The target is holo-[acyl-carrier-protein] synthase.

Target sequence: MPGPGKVSVGIDVVDLDRFEDLLKRHGERAKNRFFTPYERNYCEGWKGGEFACFAGKFAAKEAFLKALGTGLAYGIRWKDIEVRNDKRGTPYLELSGKASALLGGRKVAVSISHSKSTAVAVSMIFPSH

Starting antibody Fv, numbered sequentially along each chain: VH: QVQLVQSGAEVKKPGASVKVSCKASGYTPRFKEDSWVRQAPGQGIEWMGWIFGYVDDKNYAQKVQGRVTMTTDRSTSTAYMDLRSLRSDDTAVYYCARLIYNVSALSSGGPDIEVWGQGTTVTVSS VL: DVVMTQSPLSLPVTLGQPASISCRSSQSLLENDGNNSLNWFQQRPGQSPRRLIYKVSNRASGVPDRFSGSGSGTDFTLKISRVEAEDVGFYYCMQEGRSSHTFGGGTKVEIK

Folding the sequences together gives this model.
């Protein structure tokens, strides 16, 4: 009889104006460091919402790292944590590199929401069967 | 609380190089931009360049382009300014300034923070 | 390069009286988002510079409300409503572009 698994949860909240200031100042290099080509293409297509989109994806990566318990350490790169969207716009994570290795076979979920001034994300990591 | 401490005064001959360091104490923010300015005796402030070390994004003032290299060491939160082929008109007090980007809505660090080093006197004389 | 021109170069003032410093840029500093990238710095005798004003009119943290900034495009003004003894020193405007920053030549504020 298996024992109960442990669900791990992380949350992060990003200030939209502060994140926009960072990206406007250091845009191409910062975007290339934080975001995959897929994520950039997706967010740069948002009419009038580009920076809010990027802030949401950044919050999702931070939330995942908090749920994983590592932070950005152990060789994990921001691009190892790709925030993708399905046809309905629902976010999900695709992991690679050290992030995938540390996650193992566990499943992960993410949710992103925005206010006028913030982006918030929650990530949950579920135990293996 | 962030404080910036710069390396000590330097006396150099023309043609030499100088490397000034600028180190934070207290904490190591992830997203920071380090700017370097200088001030010749009795003169105004001259911008030399900035570096955003997290992604090695940088720009140098045209007057020193080709003679200056700015670098950072993120593990020690230290910025460096290396000025080569020194001339007598490079005699100045060199300052670093750090702008910290705080993107977290939950940060206890508060709004954007700008901190200045105490200055480093570089004298270039034959 | 954007050239920043300050006037006056020297500003003797009487304690408690207002002071005004002008800064003119060779190019408009107005950005597409409606902001101007114009800053004011103070350097007291023997001290490092410190930012007083950013984006034309916003006071930096800890800056007294007697300091105010105004202007747009190419013409900008720093005002001190009532000069105090600790306000002695040099004042610089600075444009803050993505690729370069340019300081004005400075204005020396003295009491008397």
């Amino acid at each position: 009889m298996p024992g109960p698994g442990k669900v791990s949860v992380g949350i992060d909240v990003v200030d939209l104006d502060r994140f926009e200031d960072l990206l406007k100042r250091h845009g191409e290099r910062a975007k290339n460091r934080f975001f995959t080509p897929y994520e950039r293409n997706y967010c740069e297509g948002w009419k009038g919402g580009e920076f809010a989109c990027f802030a949401g994806k950044f919050a999702a990566k931070e939330a995942f790292l908090k749920a994983l318990g590592t932070g950005l350490a152990y060789g994990i790169r921001w691009k190892d944590i790709e925030v993708r969207n399905d046809k309905r716009g629902t976010p999900y994570l695709e992991l690679s590199g050290k992030a995938s290795a540390l996650l193992g076979g566990r499943k992960v979920a993410v949710s992103i929401s925005h206010s006028k001034s913030t982006a918030v994300a929650v990530s949950m990591i579920f135990p293996s069967h | 609380q962030v404080q910036l401490v710069q390396s000590g005064a330097e006396v150099k001959k023309p043609g030499a190089s100088v490397k000034v360091s600028c180190k934070a104490s207290g904490y190591t923010p992830r997203f920071k931009e380090d700017s370097w300015v200088r001030q010749a005796p009795g003169q105004g402030i001259e911008w030399m360049g900035w570096i955003f070390g997290y992604v090695d994004d940088k720009n140098y003032a045209q007057k020193v382009q080709g003679r200056v290299t700015m670098t950072t060491d993120r593990s020690t939160s230290t910025a460096y300014m290396d000025l080569r082929s020194l001339r007598s008109d490079d005699t100045a007090v060199y300052y670093c300034a750090r702008l910290i980007y705080n993107v977290s809505a939950l940060s206890s660090g508060g709004p954007d923070i700008e901190v200045w080093g105490q200055g480093t006197t570089v004298t270039v004389s034959s | 390069d954007v050239v920043m021109t300050q006037s006056p170069l020297s500003l003797p003032v009487t304690l408690g009286q207002p002071a005004s410093i002008s800064c003119r840029s060779s190019q408009s500093l107005l950005e597409n988002d409606g902001n101007n990238s114009l800053n004011w710095f103070q350097q007291r005798p023997g001290q490092s510079p410190r930012r007083l004003i950013y984006k034309v009119s916003n006071r930096a943290s800890g800056v007294p409300d007697r300091f105010s900034g105004s202007g747009s495009g190419t013409d900008f003004t720093l005002k001190i409503s009532r000069v105090e003894a600790e306000d002695v020193g040099f004042y610089y405007c600075m444009q803050e572009g993505r690729s370069s920053h340019t300081f004005g030549g400075g204005t020396k504020v003295e009491i008397k």

All structures and binding outcomes described here are computed predictions, not measurements.

The first trial applies heavy-chain Tyr101→Glu/Gly110→Tyr to CDR-H3 of the template, meaning the best design so far. Tyr101 lies against target Leu22, Arg25 and His26 and hydrogen-bonds to the latter two, while Gly110 grazes target Arg18. The predicted effect is strongly negative. No reliable pose emerges, but lost aromatic packing is a plausible cause.

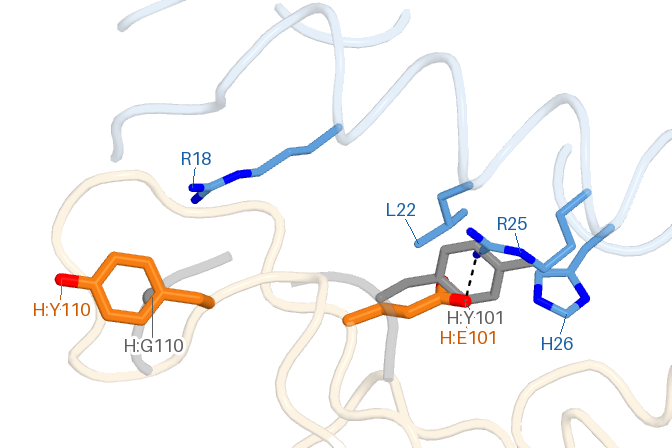
Heavy-chain Tyr101→Glu/Gly110→Tyr, with old side chains gray, new ones orange, and target Arg18, Leu22, Arg25 and His26 blue. Dashes in these pictures mark polar contacts in a single prediction; the description keeps to bonds found in a majority of the models.

Heavy-chain Arg30→Tyr/Leu106→Val replaces a CDR-H1 arginine that pairs with target Glu62 and rests on Trp78, and a CDR-H3 leucine touching target Val13. The variant is a far poorer predicted binder, of uncertain placement. Tyrosine cannot form the salt bridge and valine has less reach, so either could contribute.

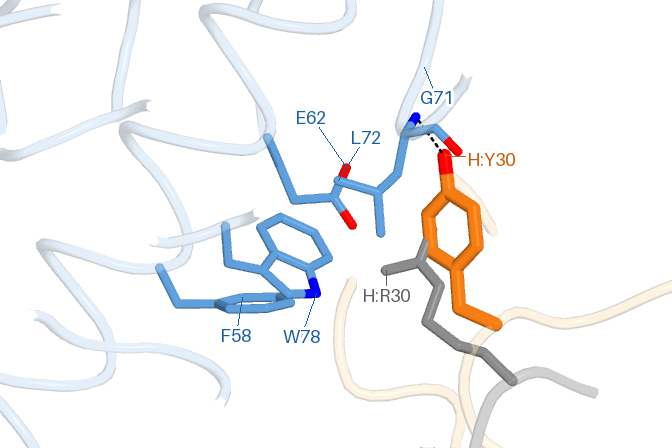
Heavy-chain Arg30→Tyr near target Phe58, Glu62 and Trp78.

In CDR-H3, heavy-chain Asn102→Arg/Ser104→Asn alters two neighbours of target Arg18: Asn102 brushes it, and Ser104 hydrogen-bonds to it through the backbone. The modelled interaction gets much weaker. The new contacts are unresolved, though a second arginine beside target Arg18 could be repelled.

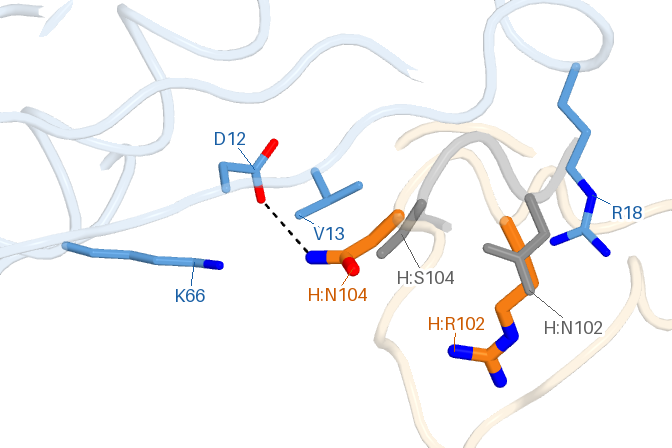
Heavy-chain Asn102→Arg/Ser104→Asn with target Asp12, Val13, Arg18 and Lys66.

The next trial is heavy-chain Phe52→Trp/Leu106→Val/Gly110→Gln. Phe52, in CDR-H2, sits against target Leu22 and His26, while Leu106 meets target Val13 and Gly110 skims Arg18. This design is predicted to bind far more weakly and has no dependable pose. Tryptophan may be too bulky, although Leu106→Val, common to two poor variants, is also suspect.

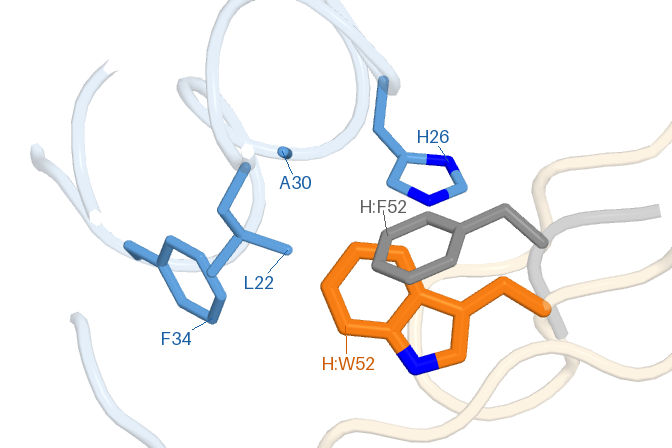
Heavy-chain Phe52→Trp among target Leu22, His26, Ala30 and Phe34.

Light-chain Asp33→Ser/Asn35→Lys changes CDR-L1, where Asp33 forms a salt bridge with target Lys24 and Asn35 has no stable partner. Predicted binding is essentially unchanged, and the template is kept. Neither new residue holds a contact, and heavy-chain Asp112 no longer sits near the like-charged target Asp21. The bridge may be dispensable, or its loss offset.

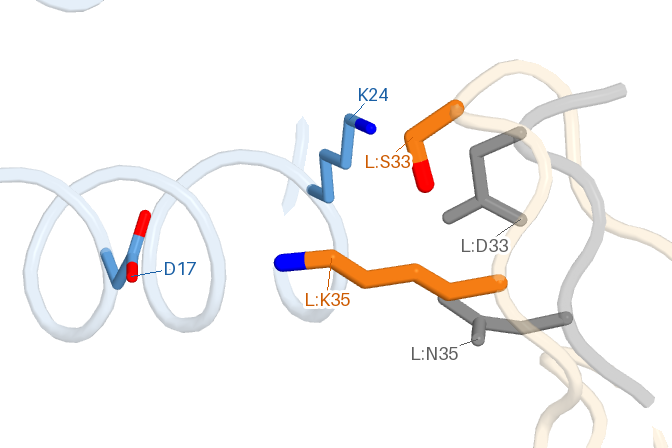
Light-chain Asp33→Ser/Asn35→Lys with target Asp17 and Lys24.

Heavy-chain Phe52→Val/Tyr101→Gly exchanges two rings that both contact target Leu22 and His26. The result is expected to be a much weaker binder. It cannot be placed with confidence, but such small residues probably leave this helical surface uncovered.

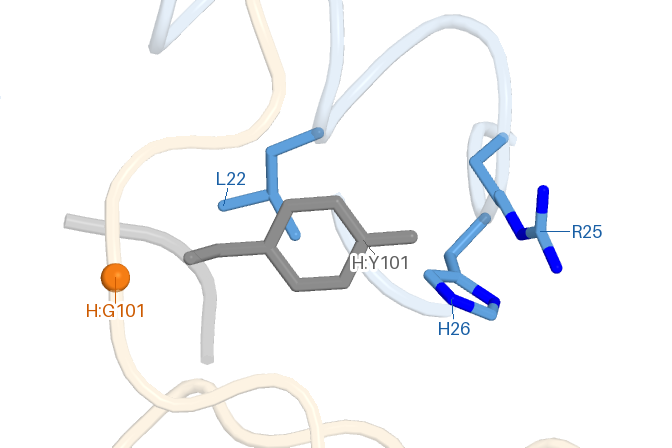
Heavy-chain Tyr101→Gly, overlaid on the template's pose, with target Leu22, Arg25 and His26.

Heavy-chain Glu33→Ser/Tyr54→Phe spans CDR-H1 and CDR-H2. Glu33 pairs with target Arg25 and hydrogen-bonds to His26; Tyr54 lies on target Arg33 and Phe34, hydrogen-bonding to Trp78 and, by its backbone, to Arg33. The predicted effect is negative. The pose is uncertain, but removing a carboxylate and a hydroxyl presumably costs polar contacts.

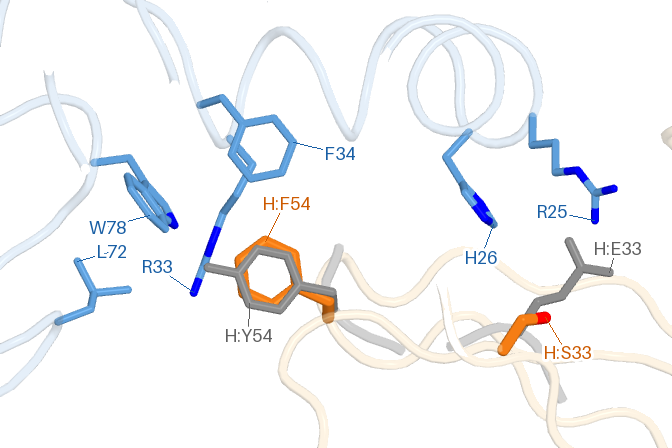
Heavy-chain Glu33→Ser/Tyr54→Phe with target Arg25, His26, Arg33, Phe34 and Trp78.

With heavy-chain Glu33→Gln/Phe52→Arg, the acid paired with target Arg25 becomes neutral, and the ring on target Leu22 and His26 becomes a cation. The modelled interaction gets far weaker, with no trustworthy geometry. A more positive surface probably suits target Arg25 poorly.

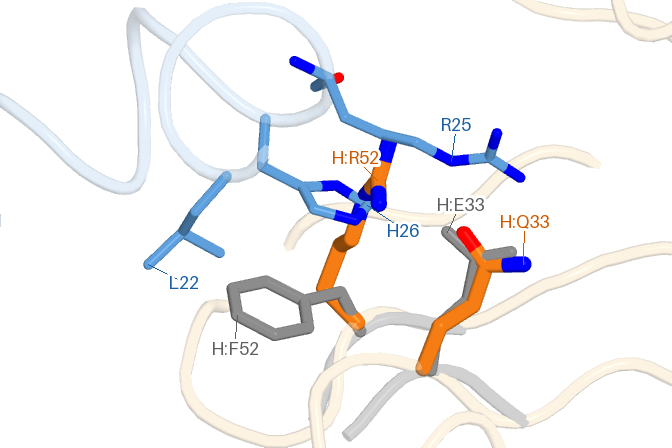
Heavy-chain Glu33→Gln/Phe52→Arg, overlaid on the template's pose, with target Leu22, Arg25 and His26.

Heavy-chain Arg30→Met/Tyr101→Phe comes with light-chain Lys55→Asn in CDR-L2. Arg30 engages target Glu62 and Trp78, Tyr101 hydrogen-bonds to target Arg25 and His26, and Lys55 just reaches target Asp21. This is a much poorer predicted binder, again without a settled pose. Two charges and a hydroxyl disappear together, so their contributions cannot be separated.

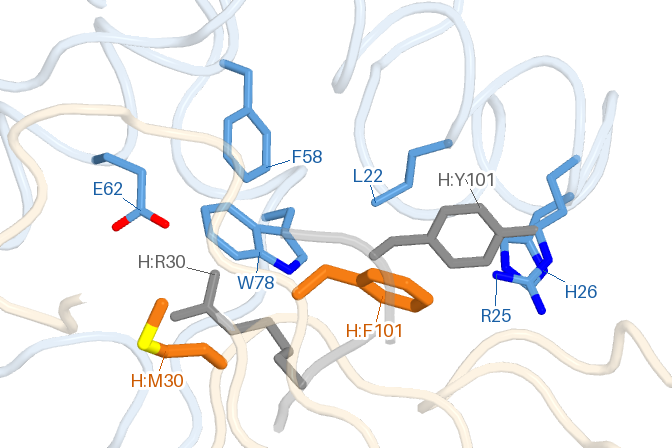
Heavy-chain Arg30→Met/Tyr101→Phe with target Arg25, His26, Glu62 and Trp78.

Heavy-chain Ser104→Gly and light-chain Asp33→Thr alter a residue whose backbone bonds to target Arg18 and the partner of target Lys24. The variant is predicted to bind much more weakly, and its contacts are unclear. Since serine is tolerated at light-chain position 33 in the earlier pair, suspicion falls on glycine loosening CDR-H3.

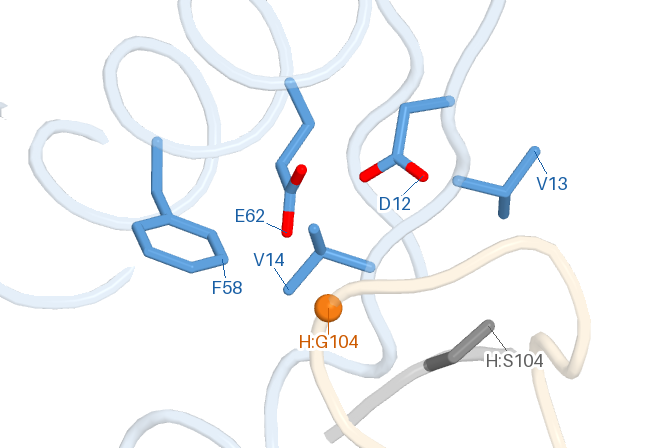
Heavy-chain Ser104→Gly near target Asp12, Val13 and Val14.

Heavy-chain Ala105→Leu is combined with light-chain Glu31→Asp/Ser99→Arg. Ala105 pairs backbone to backbone with target Val13 and touches Val13 and Asp15, whereas the light-chain residues, in CDR-L1 and CDR-L3, make no lasting contact. The predicted effect is positive, and this design becomes the template. Leu105 keeps alanine's contacts, and Arg99 grazes target Arg25. Heavy-chain Val103 gains packing on target Arg18 and Phe58, and heavy-chain Ser104 bonds to target Asp12, although heavy-chain Glu33 and Tyr101 lose hydrogen bonds. Leucine may seat the loop better along the target strand, but it is not tested alone.

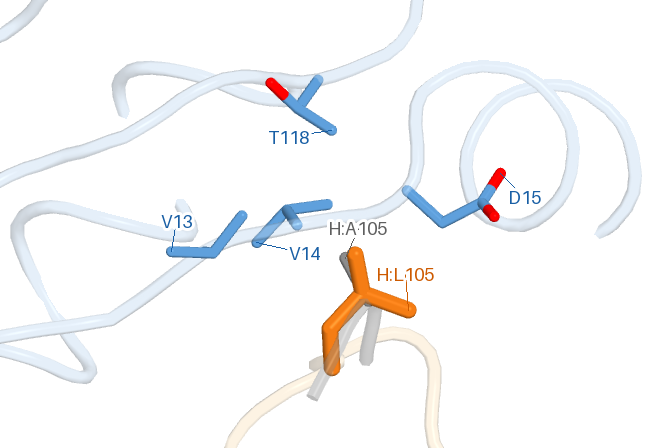
Heavy-chain Ala105→Leu with target Val13, Val14, Asp15 and Thr118.

Heavy-chain Asp57→Ser/Asp112→Trp replaces two acids. In this template, Asp57 of CDR-H2 pairs with target Arg29 and hydrogen-bonds to His26, while Asp112 of CDR-H3 pairs with target Arg18. The modelled interaction gets much weaker. Ser57 only brushes target Arg29 and Trp112 finds no steady partner. The lost salt bridges likely outweigh one gained between light-chain Glu96 and target Arg25.

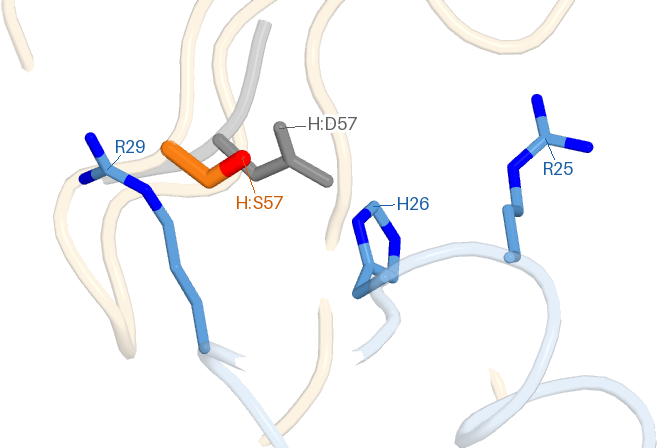
Heavy-chain Asp57→Ser with target Arg25, His26 and Arg29.

Light-chain Asn32→Ser/Asn35→Lys changes two CDR-L1 residues that lack persistent target contacts. The variant is a better predicted binder and becomes the template. Ser32 remains unengaged, Lys35 lightly touches target Asp17 and Asp21, and heavy-chain Arg30 loses its bridge to target Glu62. Attraction to the aspartates may help. The same lysine brings no gain alongside light-chain Asp33→Ser, however, so any benefit seems to depend on context.

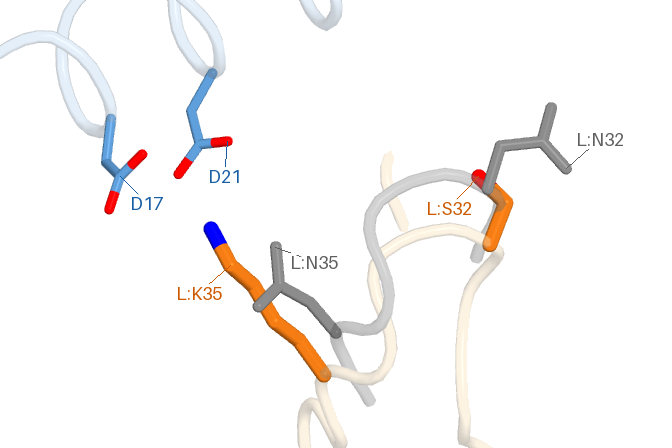
Light-chain Asn32→Ser/Asn35→Lys with target Asp17 and Asp21.

Heavy-chain Glu114→Tyr accompanies light-chain His101→Asp. Glu114, in CDR-H3, has no stable target contact, and His101, in CDR-L3, skims target Arg25. This design is predicted to bind far more tightly and is carried forward. Asp101 forms a salt bridge with target Arg25, while Tyr114 stays unengaged. Heavy-chain Arg30 regains target Glu62 and Trp78, and heavy-chain Glu33 its bond to target His26, though heavy-chain Val55 and Val103 lose some packing. The new charge pair is the likeliest explanation, but an indirect effect of Tyr114 remains possible.

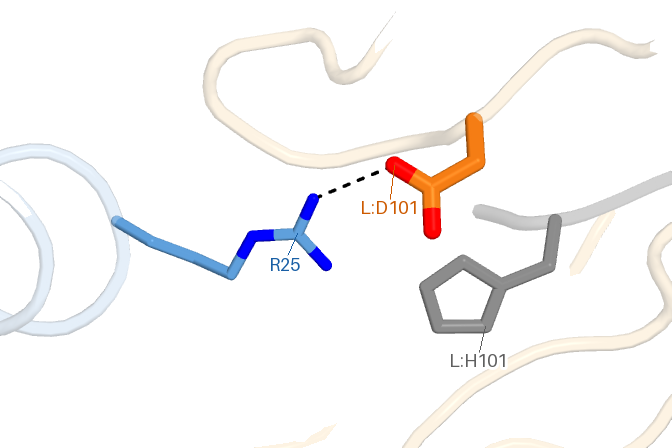
Light-chain His101→Asp beside target Arg25.

Heavy-chain Phe52→Arg/Val55→His is tried with light-chain Asp33→Arg. Phe52 covers target Leu22 and His26, Val55 rests on target Arg29 and Arg33, and Asp33 pairs with target Lys24 near Glu20. The predicted effect is strongly negative. Light-chain Arg33 bridges to target Asp17, Glu20 and Asp21, but also nears Lys24. Heavy-chain Arg52 leaves target Leu22 and lies against the like-charged Arg25, heavy-chain His55 retains little contact, and heavy-chain Trp50 loses its packing. Disruption of CDR-H2 probably outweighs the new salt bridges.

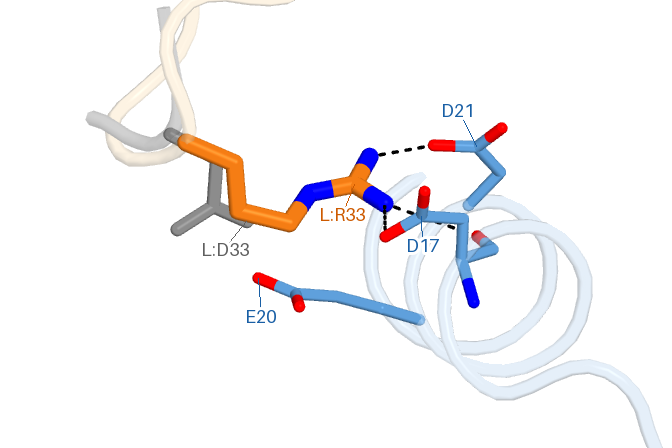
Light-chain Asp33→Arg, with the template overlaid on the variant's pose, near target Asp17, Glu20 and Asp21.

The best design carries heavy-chain Ala105→Leu/Glu114→Tyr and light-chain Glu31→Asp/Asn32→Ser/Asn35→Lys/Ser99→Arg/His101→Asp. Its interface is confidently modelled, and it is expected to be a much stronger binder than the starting antibody.

Final sequence: VH: QVQLVQSGAEVKKPGASVKVSCKASGYTPRFKEDSWVRQAPGQGIEWMGWIFGYVDDKNYAQKVQGRVTMTTDRSTSTAYMDLRSLRSDDTAVYYCARLIYNVSLLSSGGPDIYVWGQGTTVTVSS VL: DVVMTQSPLSLPVTLGQPASISCRSSQSLLDSDGKNSLNWFQQRPGQSPRRLIYKVSNRASGVPDRFSGSGSGTDFTLKISRVEAEDVGFYYCMQEGRRSDTFGGGTKVEIK

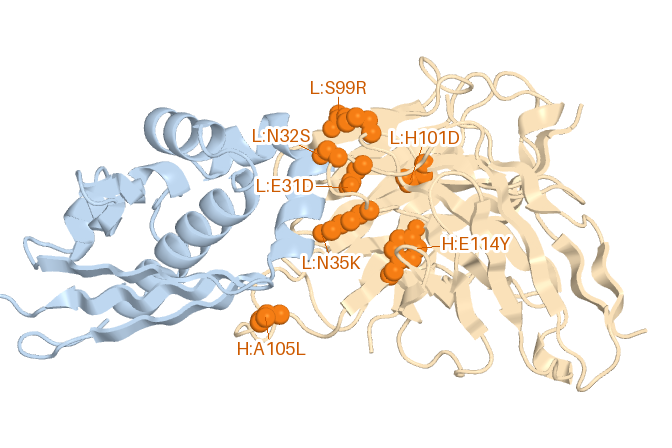
The final complex, with the target pale blue, the binder pale orange and the mutated side chains as orange spheres.

Against this target, the predictions favor an aromatic core: heavy-chain Phe31, Trp50, Phe52, Tyr54 and Tyr101 covering the helical surface around target Leu22, His26 and Phe34. Beside it, they favor hydrophobic heavy-chain Val103, Leu105 and Leu106 along the target strand from Ile11 to Asp15, with the first two anchored by backbone hydrogen bonds.

Around this core, the predictions favor complementary charges. Acids at heavy-chain position 33 and light-chain position 101 meet target Arg25, heavy-chain Asp57 faces target His26 and Arg29, and light-chain Asp31 and Asp33 pair with target Lys24. Heavy-chain Arg30 and light-chain Lys35 and Lys55 answer target Glu62, Asp17 and Asp21, respectively.

Because every trial combines mutations, the cautions are inferences. The predictions disfavor replacing heavy-chain Phe52 or Tyr101, substituting Ser104, shortening Leu106, or removing the charges of heavy-chain Arg30, Glu33 and Asp57. They favor keeping the core intact while adding matched charges from light-chain positions that make little contact.